Scientist: The target is a putative gamma-glutamylcyclotransferase from a Gammaproteobacteria bacterium: MLKRPSGIPGGLFRSGVRALFVYGTLLDPRVQQRITGRDFWAVPARLPGFVRYRVVGAAYPGIRPGVGAVVEGALLLSVGEAAFRSLDVYEGPLYRRERHNVQLPSGRMCRAFVYVVRSSRRHRLSLRD

The starting design is a 90-residue minibinder: MPAPLPPSSSGDDPEEGLRDFALFLPDLGIRSLRALEAFFVETRGASPEQARRAARAILRSARRLARAARRAGRGEELARLERVVRDLER

Predicted complex (target, then binder):
């Protein structure tokens, strides 16, 4: 009967993932506009299970998995394919776009894309101050 | 960290962002049109007139989404949208 309960958070809106969790320079609507040609509606959100850090030699942050940690940020809404193409170029080879559950202020979980720093030996060396 | 503002540009589908934002209002604890107006004034520096205009656009979008969800038989979405519309119409 109830193999898949309706009303589960994250699955409530079955239109696919069109949301992007941001935690650094993309929080600024002016950066959004410069990179994608528009700015986006956003809501506060947090990403459990990740750690924020500074990227050595860069003015922007990155994140990677971290047990018991959380990253504060925002969820950009209605991010379309054209915007993601521009964002992929902007984030470059250092980042990978992944899908993760983000937490809304209500506590409800929502599926969203997130740019995370690729795992690498060079990446770990770049994290030193 | 800057808090979200209403977009200055709507992009290709100006109503799509409004629709998505409306669906998140309960998660923000926004339960009235007045609360939504206050959100824009307090968090984004919107004038009272700008806030009223934005809040009413969101209500219109929520109403349209509710009608579409009903026609499509999307029960969970409809229930959430009817809650949003009911809250904002108070």
């Amino acid at each position: 009967m109830l193999k898949r309960p309706s009303g589960i958070p994250g699955g409530l809106f079955r239109s696919g993932v069109r949301a992007l969790f941001v935690y650094g320079t993309l929080l600024d609507p002016r950066v959004q506009q410069r990179i994608t040609g528009r700015d986006f509606w956003a809501v506060p959100a947090r990403l459990p299970g990740f750690v924020r850090y500074r990227v050595v030699g860069a003015a922007y942050p990155g994140i990677r998995p971290g047990v018991g940690a959380v990253v504060e940020g925002a969820l950009l809404l209605s991010v379309g394919e054209a915007a993601f193409r521009s964002l992929d170029v902007y984030e470059g080879p250092l980042y990978r776009r992944e899908r993760h559950n983000v937490q809304l202020p209500s506590g409800r979980m929502c599926r969203a894309f997130v740019y995370v720093v690729r795992s690498s030996r060079r990446h770990r060396l770049s994290l030193r101050d | 960290m800057p808090a979200p503002l209403p977009p200055s540009s709507s992009g290709d589908d100006p109503e799509e962002g409004l629709r998505d934002f409306a669906l998140f209002l309960p998660d923000l604890g926004i339960r009235s049109l007045r609360a939504l107006e206050a959100f824009f004034v307090e968090t984004r520096g919107a004038s009272p007139e700008q806030a009223r205009r934005a809040a009413r656009a969101i209500l219109r979008s929520a109403r349209r989404l509710a009608r579409a969800a009903r026609r499509a038989g999307r029960g969970e979405e409809l229930a959430r949208l009817e809650r949003v519309v009911r809250d904002l119409e108070r």

Where do they meet?

Colleague: The binder's N-terminal loop and first helix cover a target surface that includes D39, W41, V43, L77 and L104 through R108. All structures and binding outcomes here are computed predictions, not measurements.

Scientist: What happens with P to A at position 2, F to M at 24, D to N at 27 and E to R at 76?

Colleague: That mutant is predicted to be strongly deleterious, and no reliable pose emerges. In the starting design, binder F24 fills a hydrophobic patch including target V43, L75, L77 and L104, while D27 pairs with target R108, a salt bridge asparagine cannot make. P2 and E76 have no steady contacts. No single mutation can be blamed.

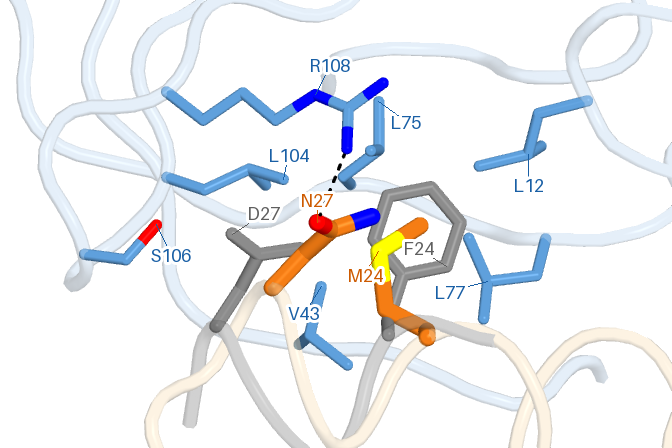
F to M at position 24 and D to N at 27 near target L77, L104 and R108, with old side chains gray, new ones orange and target residues blue. The close-ups each come from a single predicted structure, whose polar contacts are dashed; the discussion ignores those that don't recur across predictions.

Scientist: And A to L at position 3 with S to G at 9, both in the N-terminal loop?

Colleague: The pair is predicted to be beneficial and becomes the baseline. Leucine reaches target P29 and R30, where alanine made no steady contact. G9, like the serine, hydrogen-bonds to target D39, now backbone to backbone. The pose shifts, losing contacts with target F13, but binder L23 meets target L12 and binder R44 gains a salt bridge to D39. Either mutation could be responsible.

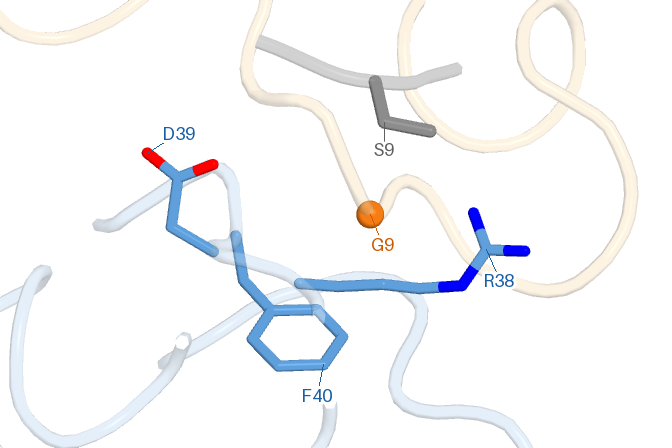
S to G at position 9 beside target R38, D39 and F40, with the old binder laid onto the new pose.

Scientist: What about D to S at position 27, in helix 1?

Colleague: Alone, it is predicted to be strongly deleterious. Aspartate touches target L104, hydrogen-bonds to S106 and pairs with R108. Serine keeps just one backbone hydrogen bond to S106, and the binder shifts. The site probably needs the carboxylate's charge and reach.

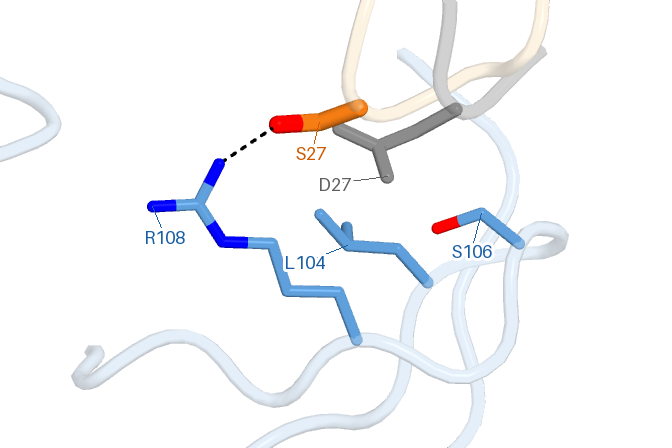
D to S at position 27 beside target L104, S106 and R108.

Scientist: How does L to Y at position 18 fare with T to H at 43?

Colleague: The prediction is deleterious. In helix 1, tyrosine rests on target W41 as leucine does, while position 43, in helix 2, has no steady contact either way. The pose moves and binder R44 loses its salt bridge, though it is unclear which mutation causes that.

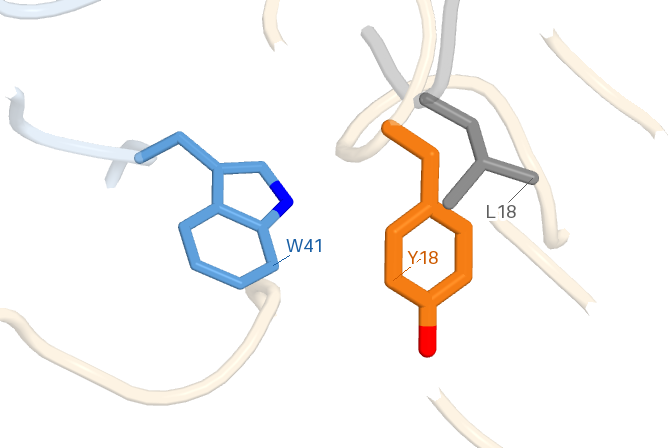
L to Y at position 18 beside target W41.

Scientist: Take L to D at position 28 with E to R at 77.

Colleague: This is predicted to be highly deleterious, leaving no dependable pose. Binder L28, in helix 1, lies against target V43 and P105, and E77, in helix 4, touches target L12. Burying a charge against that nonpolar pair is plausibly costly, but the arginine may contribute too.

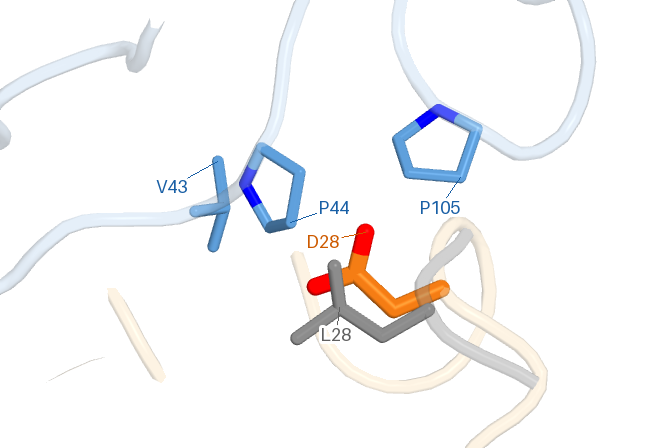
L to D at position 28 near target V43, P44 and P105.

Scientist: What about G to M at position 17, L to Y at 18, F to M at 24 and A to S at 72?

Colleague: Together they are predicted to be beneficial, so all are carried forward. In helix 1, M17 grazes target R38 as well as the W41 and S78 that glycine brushes, and Y18 stays on W41. M24 keeps target L77 and L104 but gives up F13 and L75. S72, in helix 3, makes no steady contact. Binder R44 adds a hydrogen bond to the backbone of target F40. Credit cannot be divided, but Y18 and M24, both seen in poorer mutants, are evidently acceptable in this combination.

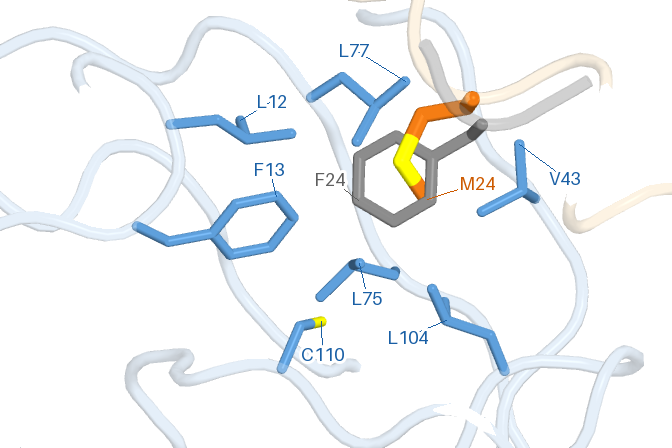
F to M at position 24 among target F13, L75, L77 and L104.

Scientist: And A to L at position 22?

Colleague: It is predicted to be deleterious, although neither side chain steadily touches the target. The pose shifts and binder R44 loses both its links. Perhaps the extra bulk on helix 1 disturbs the binder's own packing.

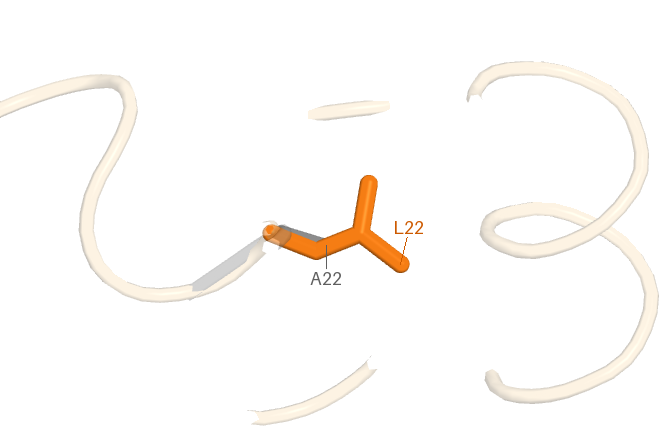
A to L at position 22, with no target residue close enough to be drawn.

Scientist: What does R to L at position 44 do?

Colleague: The predicted effect is severely deleterious, and the complex has no trustworthy pose. From helix 2, arginine pairs with target D39 and hydrogen-bonds to the backbone of target F40. Leucine can do neither, which suggests these polar links anchor the binder.

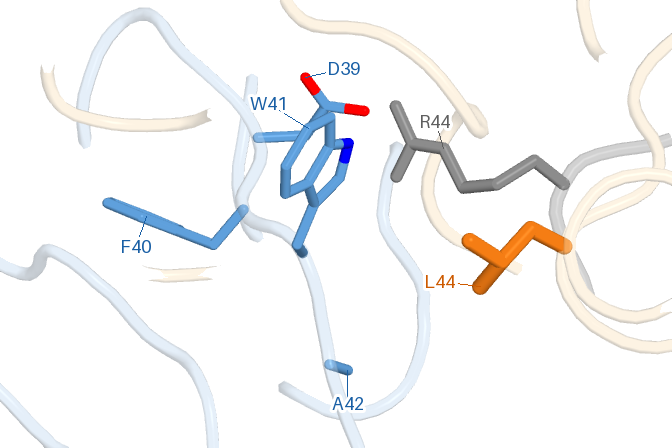
R to L at position 44 near target D39 and F40, with the mutant laid onto the earlier pose.

Scientist: How about L to I at position 3 with R to Y at 80?

Colleague: That combination is predicted to be strongly deleterious. Isoleucine loses leucine's contact with target P29. In helix 4, tyrosine removes a positive charge near target R108 and meets target I8, P9 and L12. However, the binder shifts, its P7 leaves target W41, and its R44 loses both links. The new contacts apparently fail to compensate.

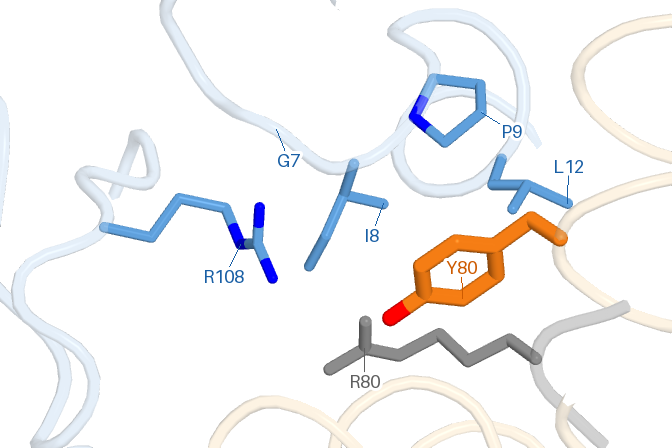
R to Y at position 80 near target I8, P9, L12 and R108.

Scientist: And P to V at position 7 with R to H at 19?

Colleague: Again the prediction is strongly deleterious. Binder P7 nestles against target D39, F40 and W41, whereas valine finds no steady contact. In helix 1, H19 meets target R14, where arginine only skims G10 and G11. Binder L28 also loses target P105. Proline's rigid ring may hold the loop in place, though this pair does not isolate it.

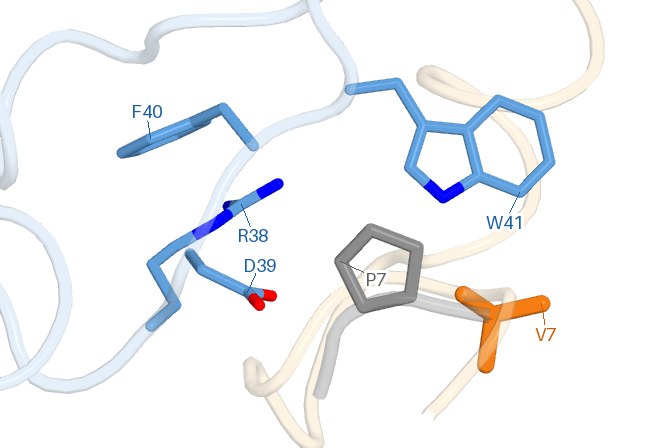
P to V at position 7 beside target D39, F40 and W41.

Scientist: What follows from Y to I at position 18 with F to Y at 40?

Colleague: A deleterious result is predicted. Isoleucine loses tyrosine's contact with target W41, while binder residue 40, in helix 2, keeps its own and binder F39 gains one. Leucine also reaches W41 from position 18, so isoleucine's branching may fit poorly, but the added hydroxyl at 40 could matter too.

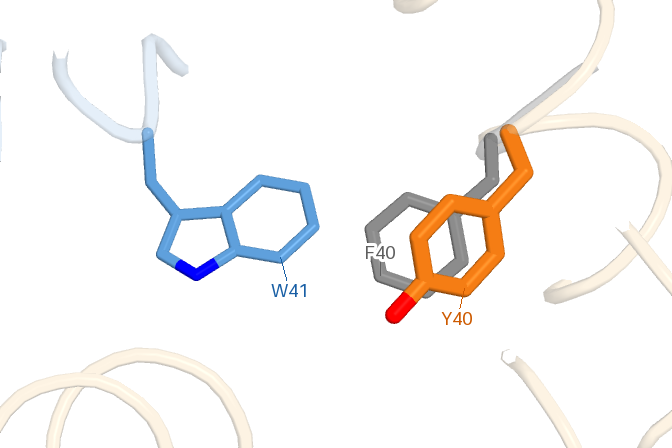
F to Y at position 40 beside target W41.

Scientist: What about D to W at position 12, in the loop?

Colleague: Tryptophan there is predicted to be deleterious. It still lies against target R38 but cannot form aspartate's salt bridge. Charge pairing seems worth more here than a large ring.

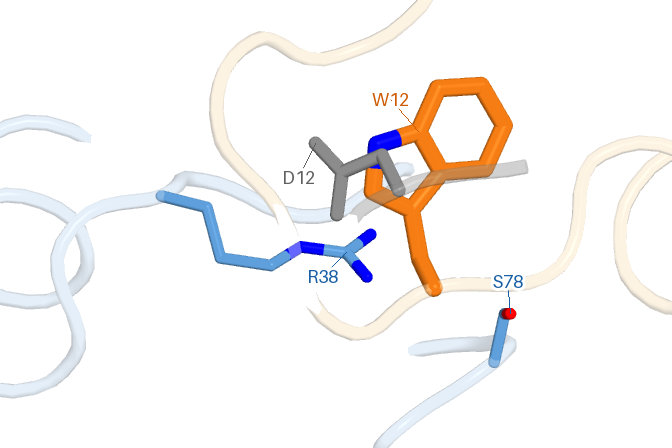
D to W at position 12 near target R38 and S78.

Scientist: And L to F at position 28 with F to Y at 40?

Colleague: They are predicted to be sharply deleterious, with no credible pose. A ring may be too bulky for leucine's place against target V43 and P105. Yet Y40, replacing a phenylalanine on target W41, appears in the earlier deleterious pair too, so it remains a suspect.

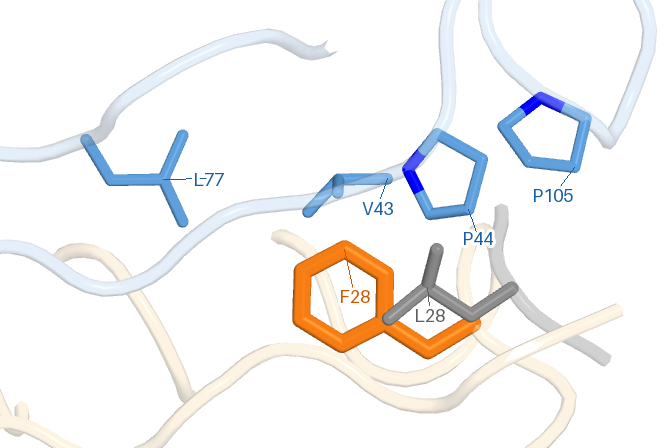
L to F at position 28 near target V43, L77 and P105.

Scientist: How does R to E at position 19 fare?

Colleague: The charge reversal is predicted to be deleterious. Glutamate gains a salt bridge to target R14, where arginine barely reaches G10 and G11. But the pose shifts, binder D27 no longer presses against target R108, and binder R44 loses its backbone hydrogen bond. The new pairing may pull the binder away from better contacts.

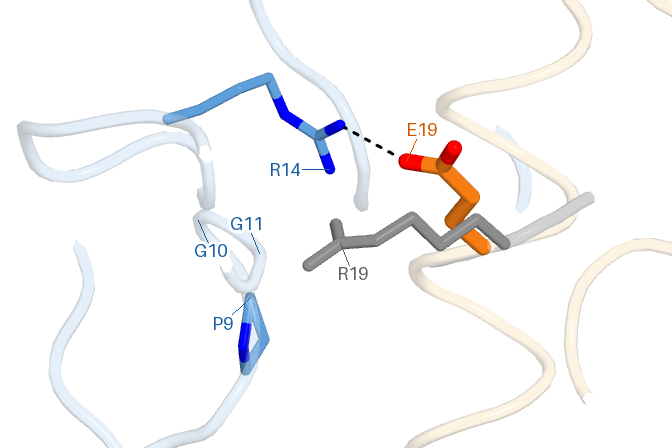
R to E at position 19 near target G10, G11 and R14.

Scientist: What about I to L at position 58, in helix 3?

Colleague: This one is predicted to be beneficial and joins the baseline. Isoleucine touches target W41 and leucine has no steady contact, so the contacts do not explain the gain. Leucine's greater preference for helices might help.

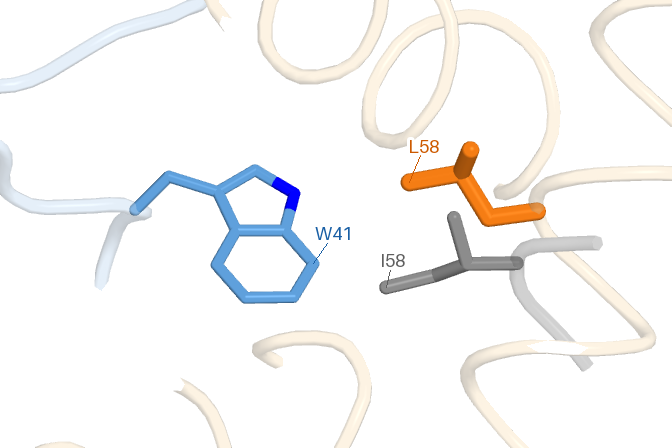
I to L at position 58 near target W41.

Scientist: And P to F at position 6?

Colleague: It comes out as deleterious in the predictions. Both residues touch target W41, but neighboring binder L5 loses its contact there. Proline probably shapes the loop in a way phenylalanine cannot.

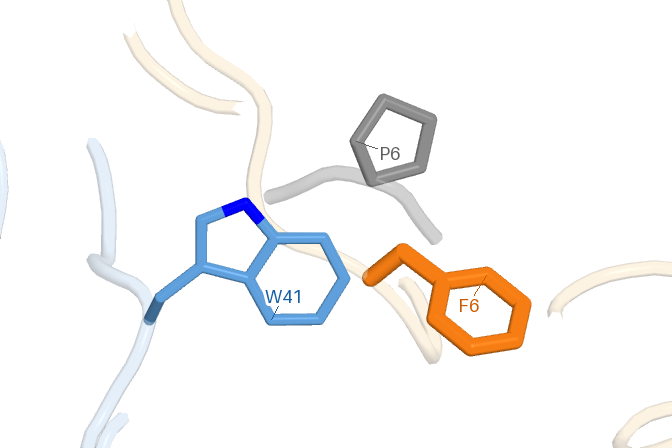
P to F at position 6 beside target W41.

Scientist: Which design is best overall?

Colleague: The one carrying L3, G9, M17, Y18, M24, L58 and S72, predicted to bind far better than the start: MPLPLPPSGSGDDPEEMYRDFALMLPDLGIRSLRALEAFFVETRGASPEQARRAARALLRSARRLARAARRSGRGEELARLERVVRDLER

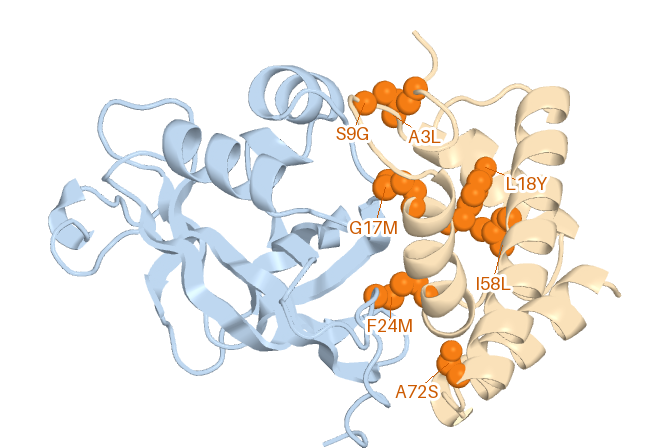
The final complex, with the target pale blue, the binder pale orange and side chains that differ from the start as orange spheres.

Scientist: So what does this target want from a binder?

Colleague: The predictions favor surrounding target W41 with nonpolar and aromatic side chains: binder L5, P6, P7, M17, Y18, F21 and F40. Binder F21, M24 and L28 extend that hydrophobic face over target V43, L77, L104 and P105, while L3 reaches P29. Around it they favor complementary charges, above all binder D27 for target R108 and binder R44 for target D39, then binder D12 for target R38.

They disfavor removing those charges, replacing the loop prolines at 6 and 7, or enlarging A22. With less certainty, since the mutations come in pairs, they disfavor charge or a ring at 28 and tyrosine at 40. They also warn against gaining a peripheral contact at the expense of the links made by binder D27 and R44.